The target was an EthD domain-containing protein from Leotiomycetes.

Target sequence: MAPPGLLWVNSKITSPQVSKDSFNKWYNQVHIPDIFASQGIESACRYKSTNPSADHPYLALYHIKDLDFLISAEFQAIPRTSTDYFPGPTHLCFDYAHFTSRIYEHIDTYEPDPVVSAAQRILISLL

Starting antibody Fv, numbered sequentially along each chain: VH: QVQLVESGGGVVQPGGSLRLSCAASGFTFSYNNMHWVRQVPGKGLEWVAIIFNDEDFKYYADSVQGRFTISRDNSKKTLFLRMNSLRAEDTAVYYCAKFDEELLALKYWGQGTLVTVSS VL: DIQMTQSPSTLSASVGDRVTITCRASQGVKNILAWYQQKPGKAPKLLIYKASNLASGVPSRFSGSGSGTEFTLTITSLQPEDFATYYCQQSYRPHTFGQGTKVEIK

Predicted complex (target, then binder):
């Protein structure tokens, strides 16, 4: 089993045919759920740059249990088309947005003020 | 009709370098992930590397990590494998292959190109 | 890596025979398992995908079954063109092939 890690994806809209609202709705309501359906990720977070001049203003971070998932058939098969959100003829997100990815292996976690309460940890241990 | 044609194989000495090419046609190359798979003559198949349609998203088998570089030129519909620090065990027929997302399998393969590493 | 072990390594058979090849994974791979046929000097040809589905243009005498760690490829009536080497491949994590099974004329 490969180590856990992080998939870092920056994106930008490259066509006026896709609005910011439509792109983010697709991402949040279609794309991320499709990625979760593969069962290969632990969590996903989306961010927008605070710099209005940023070249790739959107960021998605995915925590991956097993980095070998990222080269699996299931990851490769995650849908990249949507007839509801991307115009034809291909309906392909890559025709209307540009994505760049980085992959990082987990080294360590630092949490000086953990968010999980002691009571929740005790309850989990008693199950 | 999907076609994949490898080239650039040949004979090199140990420690040498070689660059393989795979010309693709019959599909939208820039939408598709591409693989290299190799086969030692008379032996089995070994997966070597993948590059995603995102040219920066690449992965390698442990046996070639740090020595081989997969790359692509989407405008020329061409896949590449640069092989450095070649060893005798790298002697094989090298295939490029196209993954099929519905079948979850490598459906299309080229004819292969032979790399021989010998002193 | 997930190791894929095929058996037998070599199989002698006659035209018309029923042939069964097995493939075992060292870890579960769901149904994300393919079978390929390879003839000398040729690239592998996809026969079966997702453990049990026939690829387009593959004769119905080929069938696949199994899930998890144990898989079989069956040829119900061996034909002359079926003498070849067969490989299983998992693509669950990441991509590994079995060592192959050579089917030879008896």
């Amino acid at each position: 089993m490969a180590p856990p890690g992080l998939l870092w994806v920056n994106s930008k809209i490259t066509s006026p045919q896709v609005s910011k609202d439509s792109f983010n709705k697709w991402y949040n309501q279609v794309h991320i759920p499709d990625i979760f359906a593969s069962q290969g990720i632990e969590s996903a977070c989306r961010y927008k740059s605070t710099n209005p001049s940023a070249d790739h203003p959107y960021l998605a971070l995915y925590h991956i249990k097993d980095l070998d998932f990222l080269i699996s058939a299931e990851f490769q098969a995650i849908p990249r088309t949507s007839t509801d959100y991307f115009p034809g003829p291909t309906h392909l997100c890559f025709d209307y947005a540009h994505f760049t990815s980085r992959i990082y292996e987990h080294i360590d976690t630092y949490e000086p003020d953990p968010v999980v309460s002691a009571a929740q940890r005790i309850l989990i241990s008693l199950l | 009709q999907v076609q994949l044609v490898e080239s650039g194989g040949g004979v090199v000495q140990p420690g040498g370098s070689l660059r393989l090419s795979c010309a693709a046609s019959g599909f939208t190359f820039s939408y598709n992930n591409m693989h290299w798979v190799r086969q030692v003559p008379g032996k089995g198949l070994e997966w070597v590397a993948i590059i995603f349609n995102d040219e920066d998203f690449k992965y390698y088998a442990d046996s070639v990590q740090g020595r081989f570089t997969i790359s692509r030129d989407n405008s020329k519909k061409t896949l590449f494998l640069r092989m450095n620090s070649l060893r005798a065990e790298d002697t094989a027929v090298y295939y490029c292959a196209k993954f099929d997302e519905e079948l979850l399998a490598l459906k299309y393969w080229g004819q292969g190109t032979l790399v021989t590493v010998s002193s | 890596d997930i190791q894929m072990t095929q058996s037998p390594s070599t199989l002698s058979a006659s035209v018309g025979d029923r042939v069964t090849i097995t493939c075992r994974a060292s870890q579960g791979v769901k149904n994300i398992l393919a079978w390929y046929q390879q003839k000398p000097g040729k690239a592998p040809k996809l026969l079966i995908y997702k453990a049990s589905n026939l690829a387009s243009g593959v004769p119905s005498r080929f069938s696949g079954s199994g899930s998890g760690t144990e898989f079989t490829l069956t040829i119900t009536s061996l034909q002359p063109e079926d003498f070849a080497t067969y490989y299983c491949q998992q693509s669950y994590r990441p991509h590994t092939f079995g060592q192959g099974t050579k089917v030879e004329i008896k």

All structures and binding outcomes described here were predicted by computation, and none was measured.

The first design combined heavy Y31→M + F52→I. In CDR-H1, Y31 had rested on target T90 and L92 and hydrogen-bonded to D95, while F52 in CDR-H2 had lain against target F75 and Q76. The predicted effect on binding was strongly unfavorable, so the starting antibody remained the reference. No reliable bound arrangement emerged. Losing aromatic surface may have been responsible, but the two mutations could not be separated.

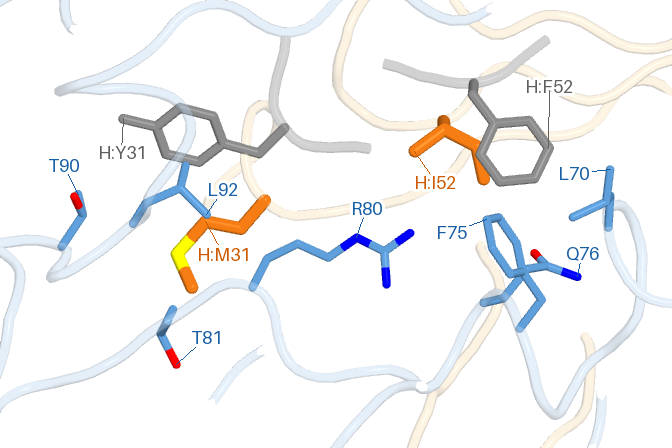
Heavy Y31→M + F52→I near target F75, Q76, T90 and L92, with old side chains gray, new ones orange and target residues blue. Only one of the repeated predictions is pictured each time, with dashes for its possible hydrogen bonds; the description keeps to bonds found in a majority of the models.

Heavy D54→K replaced a CDR-H2 aspartate that hydrogen-bonded to the side chain and backbone of target S101. The modelled complex was about as tight as the reference, which was retained. Lysine gave up those bonds and leaned on target F94, an apparently even exchange.

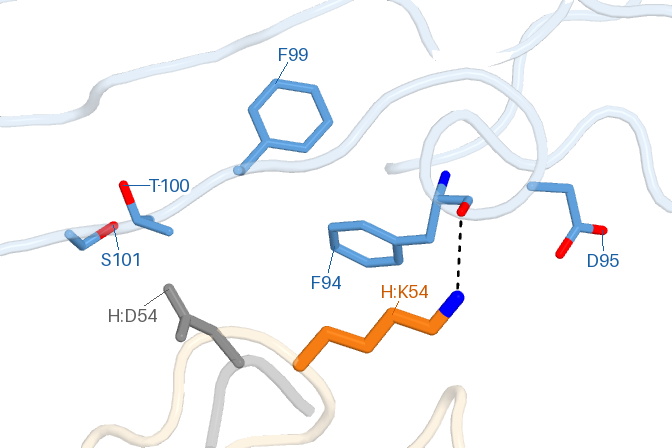
Heavy D54→K near target F94 and S101.

Heavy F99→Y added a hydroxyl to a CDR-H3 ring that touched target A73 and Q76. Binding was predicted to weaken, and the mutation was dropped. Tyrosine reached only Q76, and despite new contacts elsewhere, heavy N33 and H35 lost their hydrogen bonds to that glutamine. The hydroxyl probably disturbed a closely fitted polar site.

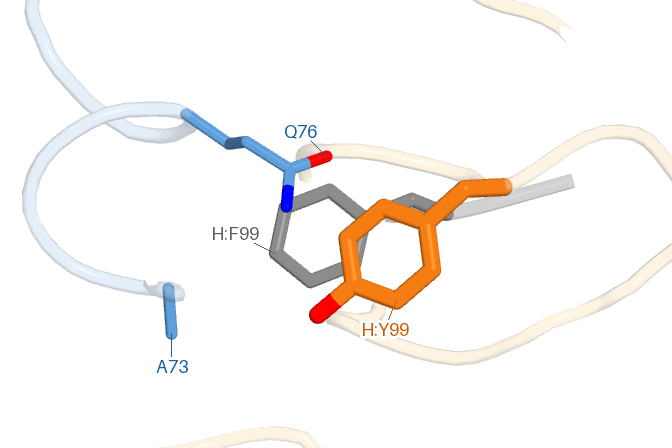
Heavy F99→Y beside target A73 and Q76.

Heavy F52→Y + E101→D altered the ring on target F75 and Q76 and shortened a CDR-H3 side chain on target A77. This design performed like the reference in the prediction and was not adopted. Both residues kept their partners, and the tyrosine added a hydrogen bond to the backbone of target L70, without evident net benefit.

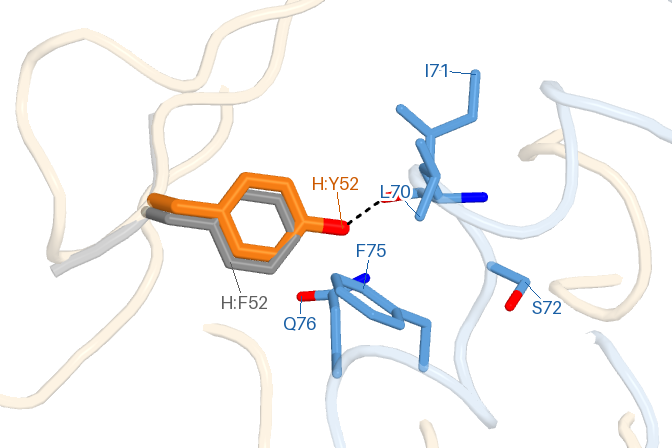
Heavy F52→Y with target L70, F75 and Q76.

Heavy L104→H changed a CDR-H3 leucine that rested against target A73. Judged against the reference, it conferred no change in predicted binding and was set aside. Histidine covered the same alanine, suggesting that this contact did not require an aliphatic side chain.

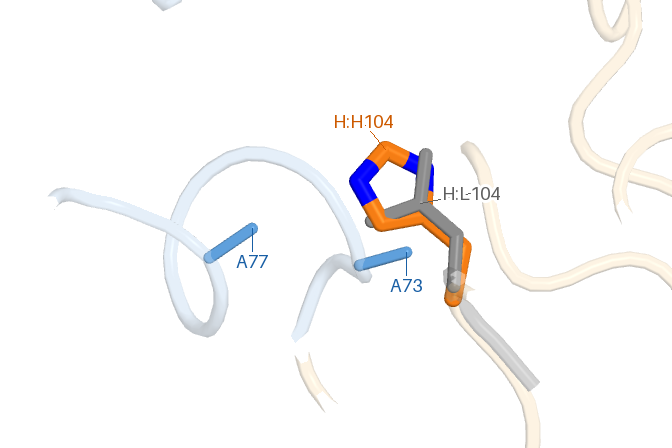
Heavy L104→H near target A73 and A77.

The next design paired heavy K107→D + light P94→R. Heavy K107 had no persistent target contact, whereas light P94, in CDR-L3, sat against target D68 and I71. The predicted outcome was a gain of affinity, and this design became the reference. Arginine kept both neighbors, formed a salt bridge with D68 and hydrogen-bonded through its backbone to that of I71, which light H95 released. Heavy D107 still made no steady contact. Charge pairing at D68 was a plausible explanation, although neither mutation was tested alone.

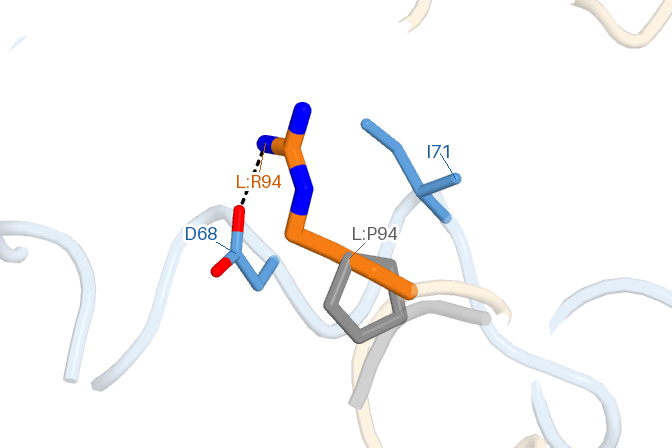
Light P94→R with target D68 and I71.

Heavy F99→Y was then evaluated in this new background, where the phenylalanine still touched target A73 and Q76. The computed result was strongly unfavorable, and phenylalanine stayed. The model could not place the antibody with confidence, again suggesting little tolerance for the hydroxyl.

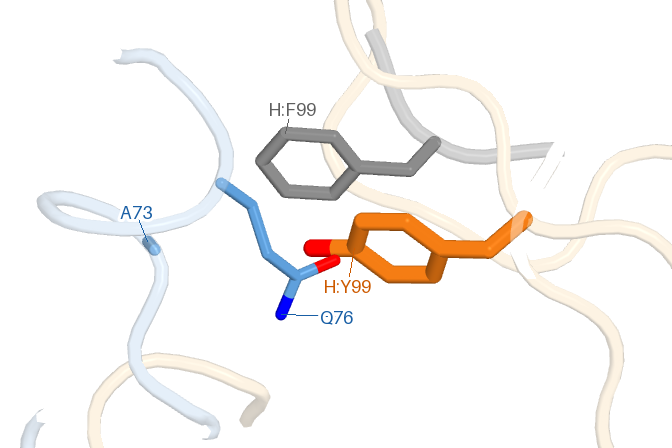
Heavy F99→Y in the updated background, near target A73 and Q76.

Heavy N53→M replaced a CDR-H2 asparagine lying against target F94. The complex was predicted to be tighter, and the design became the reference. Methionine kept F94 and also reached target R80. Its longer, nonpolar side chain probably suited both the aromatic ring and the hydrocarbon portion of the arginine.

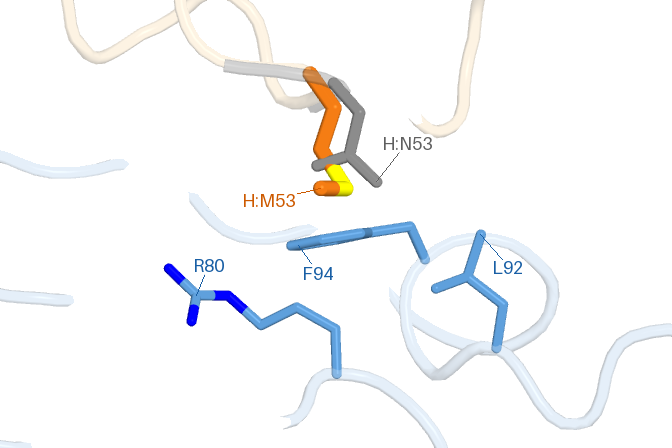
Heavy N53→M near target R80, L92 and F94.

Light Y92→H + R93→N changed adjacent CDR-L3 residues. Y92 had touched target E74, while R93 had formed salt bridges with target D66 and E74 and lain along D68 and F69. Binding was expected to weaken, and the pair was discarded. Histidine hydrogen-bonded to E74 and asparagine to D66, but the arginine's salt bridges vanished, as did the one between light K30 and E74. Neutral hydrogen bonds seemed a poor substitute for charge pairing on this acidic patch.

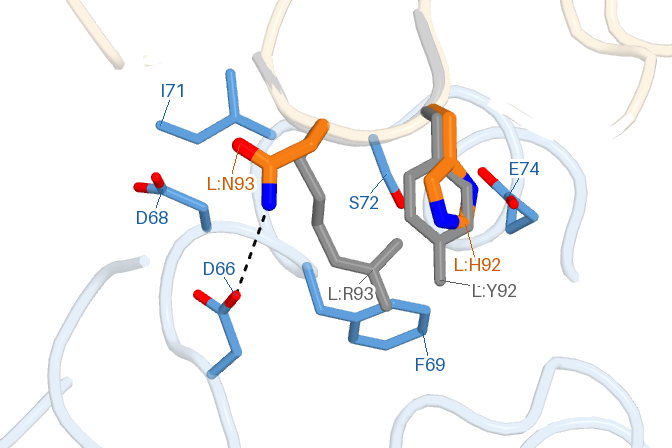
Light Y92→H + R93→N near target D66, D68, F69 and E74.

Heavy Y59→D + heavy F99→H + light Y92→E involved three aromatic residues. Heavy Y59, in CDR-H2, had covered target L70, I71 and I103, heavy F99 had met A73 and Q76, and light Y92 had touched E74. In the prediction this design fell far below the reference and was rejected. The aspartate retained only I71. Histidine hydrogen-bonded to target Q76, but heavy N33 and H35 no longer did. The glutamate gained a backbone bond to A73 while bringing negative charge close to E74. Lost packing, disrupted hydrogen bonds and repulsion could each have contributed.

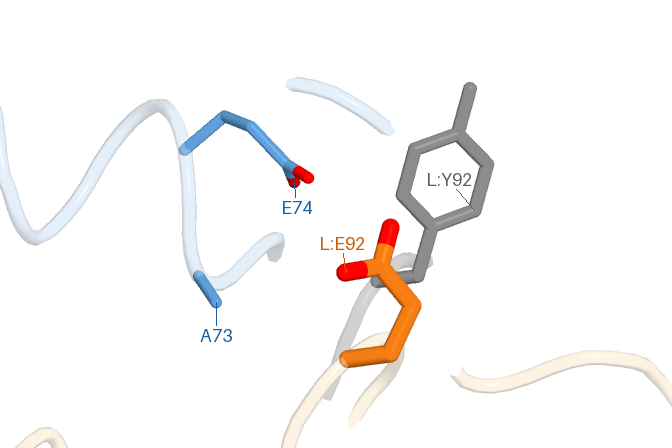
Light Y92→E beside target A73 and E74.

Heavy D54→N removed the charge from a residue that, in the current reference, rested on target F94. It conferred improved predicted binding and was carried forward. Asparagine kept the same contact, and light Y92 slipped away from target E74, so the contacts did not explain the gain. A neutral amide may have been easier to bury beside the ring than either aspartate or the lysine tried earlier.

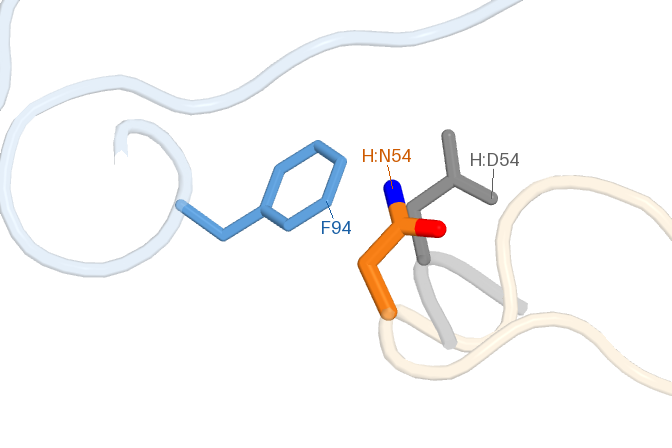
Heavy D54→N beside target F94.

Light I32→N + S91→K changed a CDR-L1 residue lying against target E74 and a CDR-L3 residue whose backbone bonded to that of target A73. The predicted outcome was a large loss of affinity, and the reference stood. Lysine kept the backbone bond and pressed against A73, while asparagine only grazed A73 and E74. Light R93 lost its salt bridge to E74, and light R94 its backbone bond to I71. Crowding by lysine or the loss of isoleucine's packing may have displaced the loop.

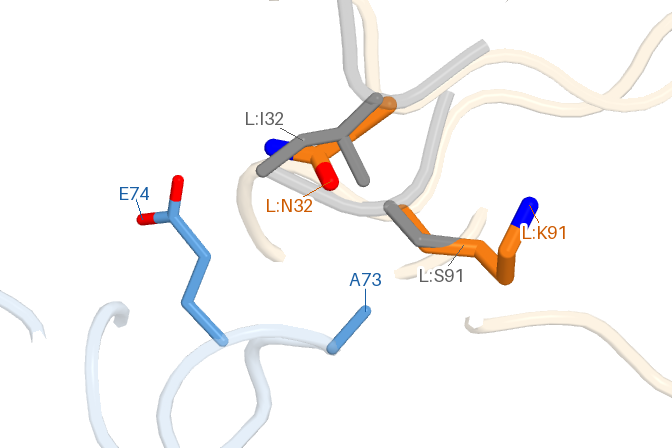
Light I32→N + S91→K near target A73 and E74.

Heavy Y59→L placed a smaller hydrophobic residue where tyrosine covered target L70, I71 and I103. The computed effect was neutral, so tyrosine was kept. Leucine held L70 and I71 but lost I103, while heavy N54 and D56 gained hydrogen bonds to the target's F99 backbone and H98, respectively. These changes may have offset one another.

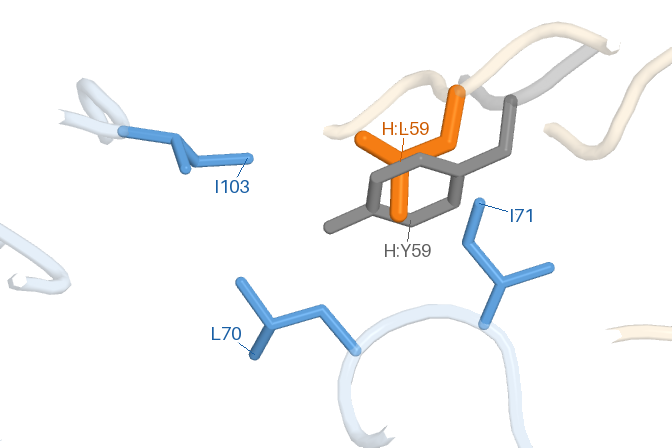
Heavy Y59→L with target L70, I71 and I103.

Heavy Y31→S + F57→Q + E101→A altered all three heavy-chain CDRs. Y31 had touched target T90, F57 had spanned L7, F75, S101 and I103, and E101 had rested on A77. The complex was predicted to be tighter, and this design became the reference. Serine merely brushed target L92, glutamine kept only F75, and alanine stayed on A77. Meanwhile, heavy D56 settled against target T100 and hydrogen-bonded to the backbone of S101. Removing the ring at heavy 57 may have let CDR-H2 approach this strand, although no single mutation could be credited.

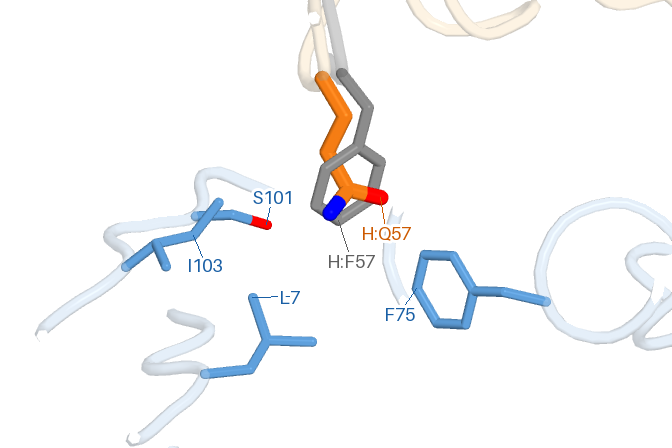
Heavy F57→Q near target L7, F75, S101 and I103.

This design was the best overall, with a confidently modelled interface and predicted binding far better than at the start. It carried heavy Y31→S + N53→M + D54→N + F57→Q + E101→A + K107→D, together with light P94→R.

Its sequence was: VH: QVQLVESGGGVVQPGGSLRLSCAASGFTFSSNNMHWVRQVPGKGLEWVAIIFMNEDQKYYADSVQGRFTISRDNSKKTLFLRMNSLRAEDTAVYYCAKFDAELLALDYWGQGTLVTVSS VL: DIQMTQSPSTLSASVGDRVTITCRASQGVKNILAWYQQKPGKAPKLLIYKASNLASGVPSRFSGSGSGTEFTLTITSLQPEDFATYYCQQSYRRHTFGQGTKVEIK

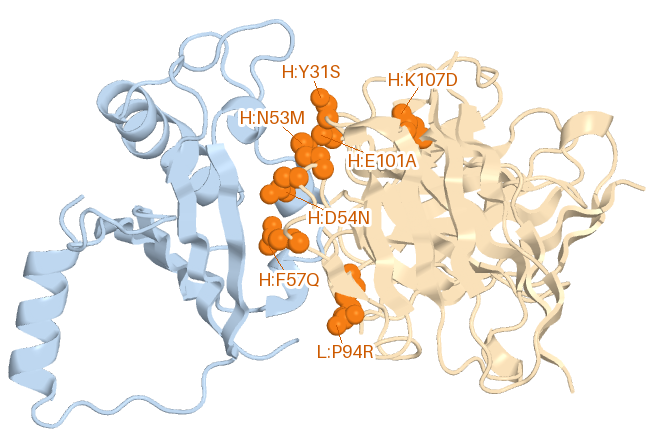
The final complex, with the target pale blue, the antibody pale orange and side chains that differ from the start shown as orange spheres.

Taken together, the predictions favored a binder fitted closely to the target's largely helical stretch from D68 to A77. Target Q76 was best served by hydrogen bonds from heavy N33 and H35, with phenylalanine at heavy 99 and an aromatic ring at heavy 52 alongside. The acidic target residues D66, D68 and E74 suited positive partners at light 30, 93 and 94. Target L70 and I71 accepted tyrosine or leucine at heavy 59, while target F94 favored methionine at heavy 53 and neutral asparagine at heavy 54. Large side chains appeared dispensable at heavy 31, 57 and 101 when changed together.

The clearest mutation to avoid was tyrosine at heavy 99. On the less certain evidence of combined mutations, the predictions also disfavored removing light R93, placing an acid near target E74 or on the L70 and I71 patch, and disturbing light I32 and S91.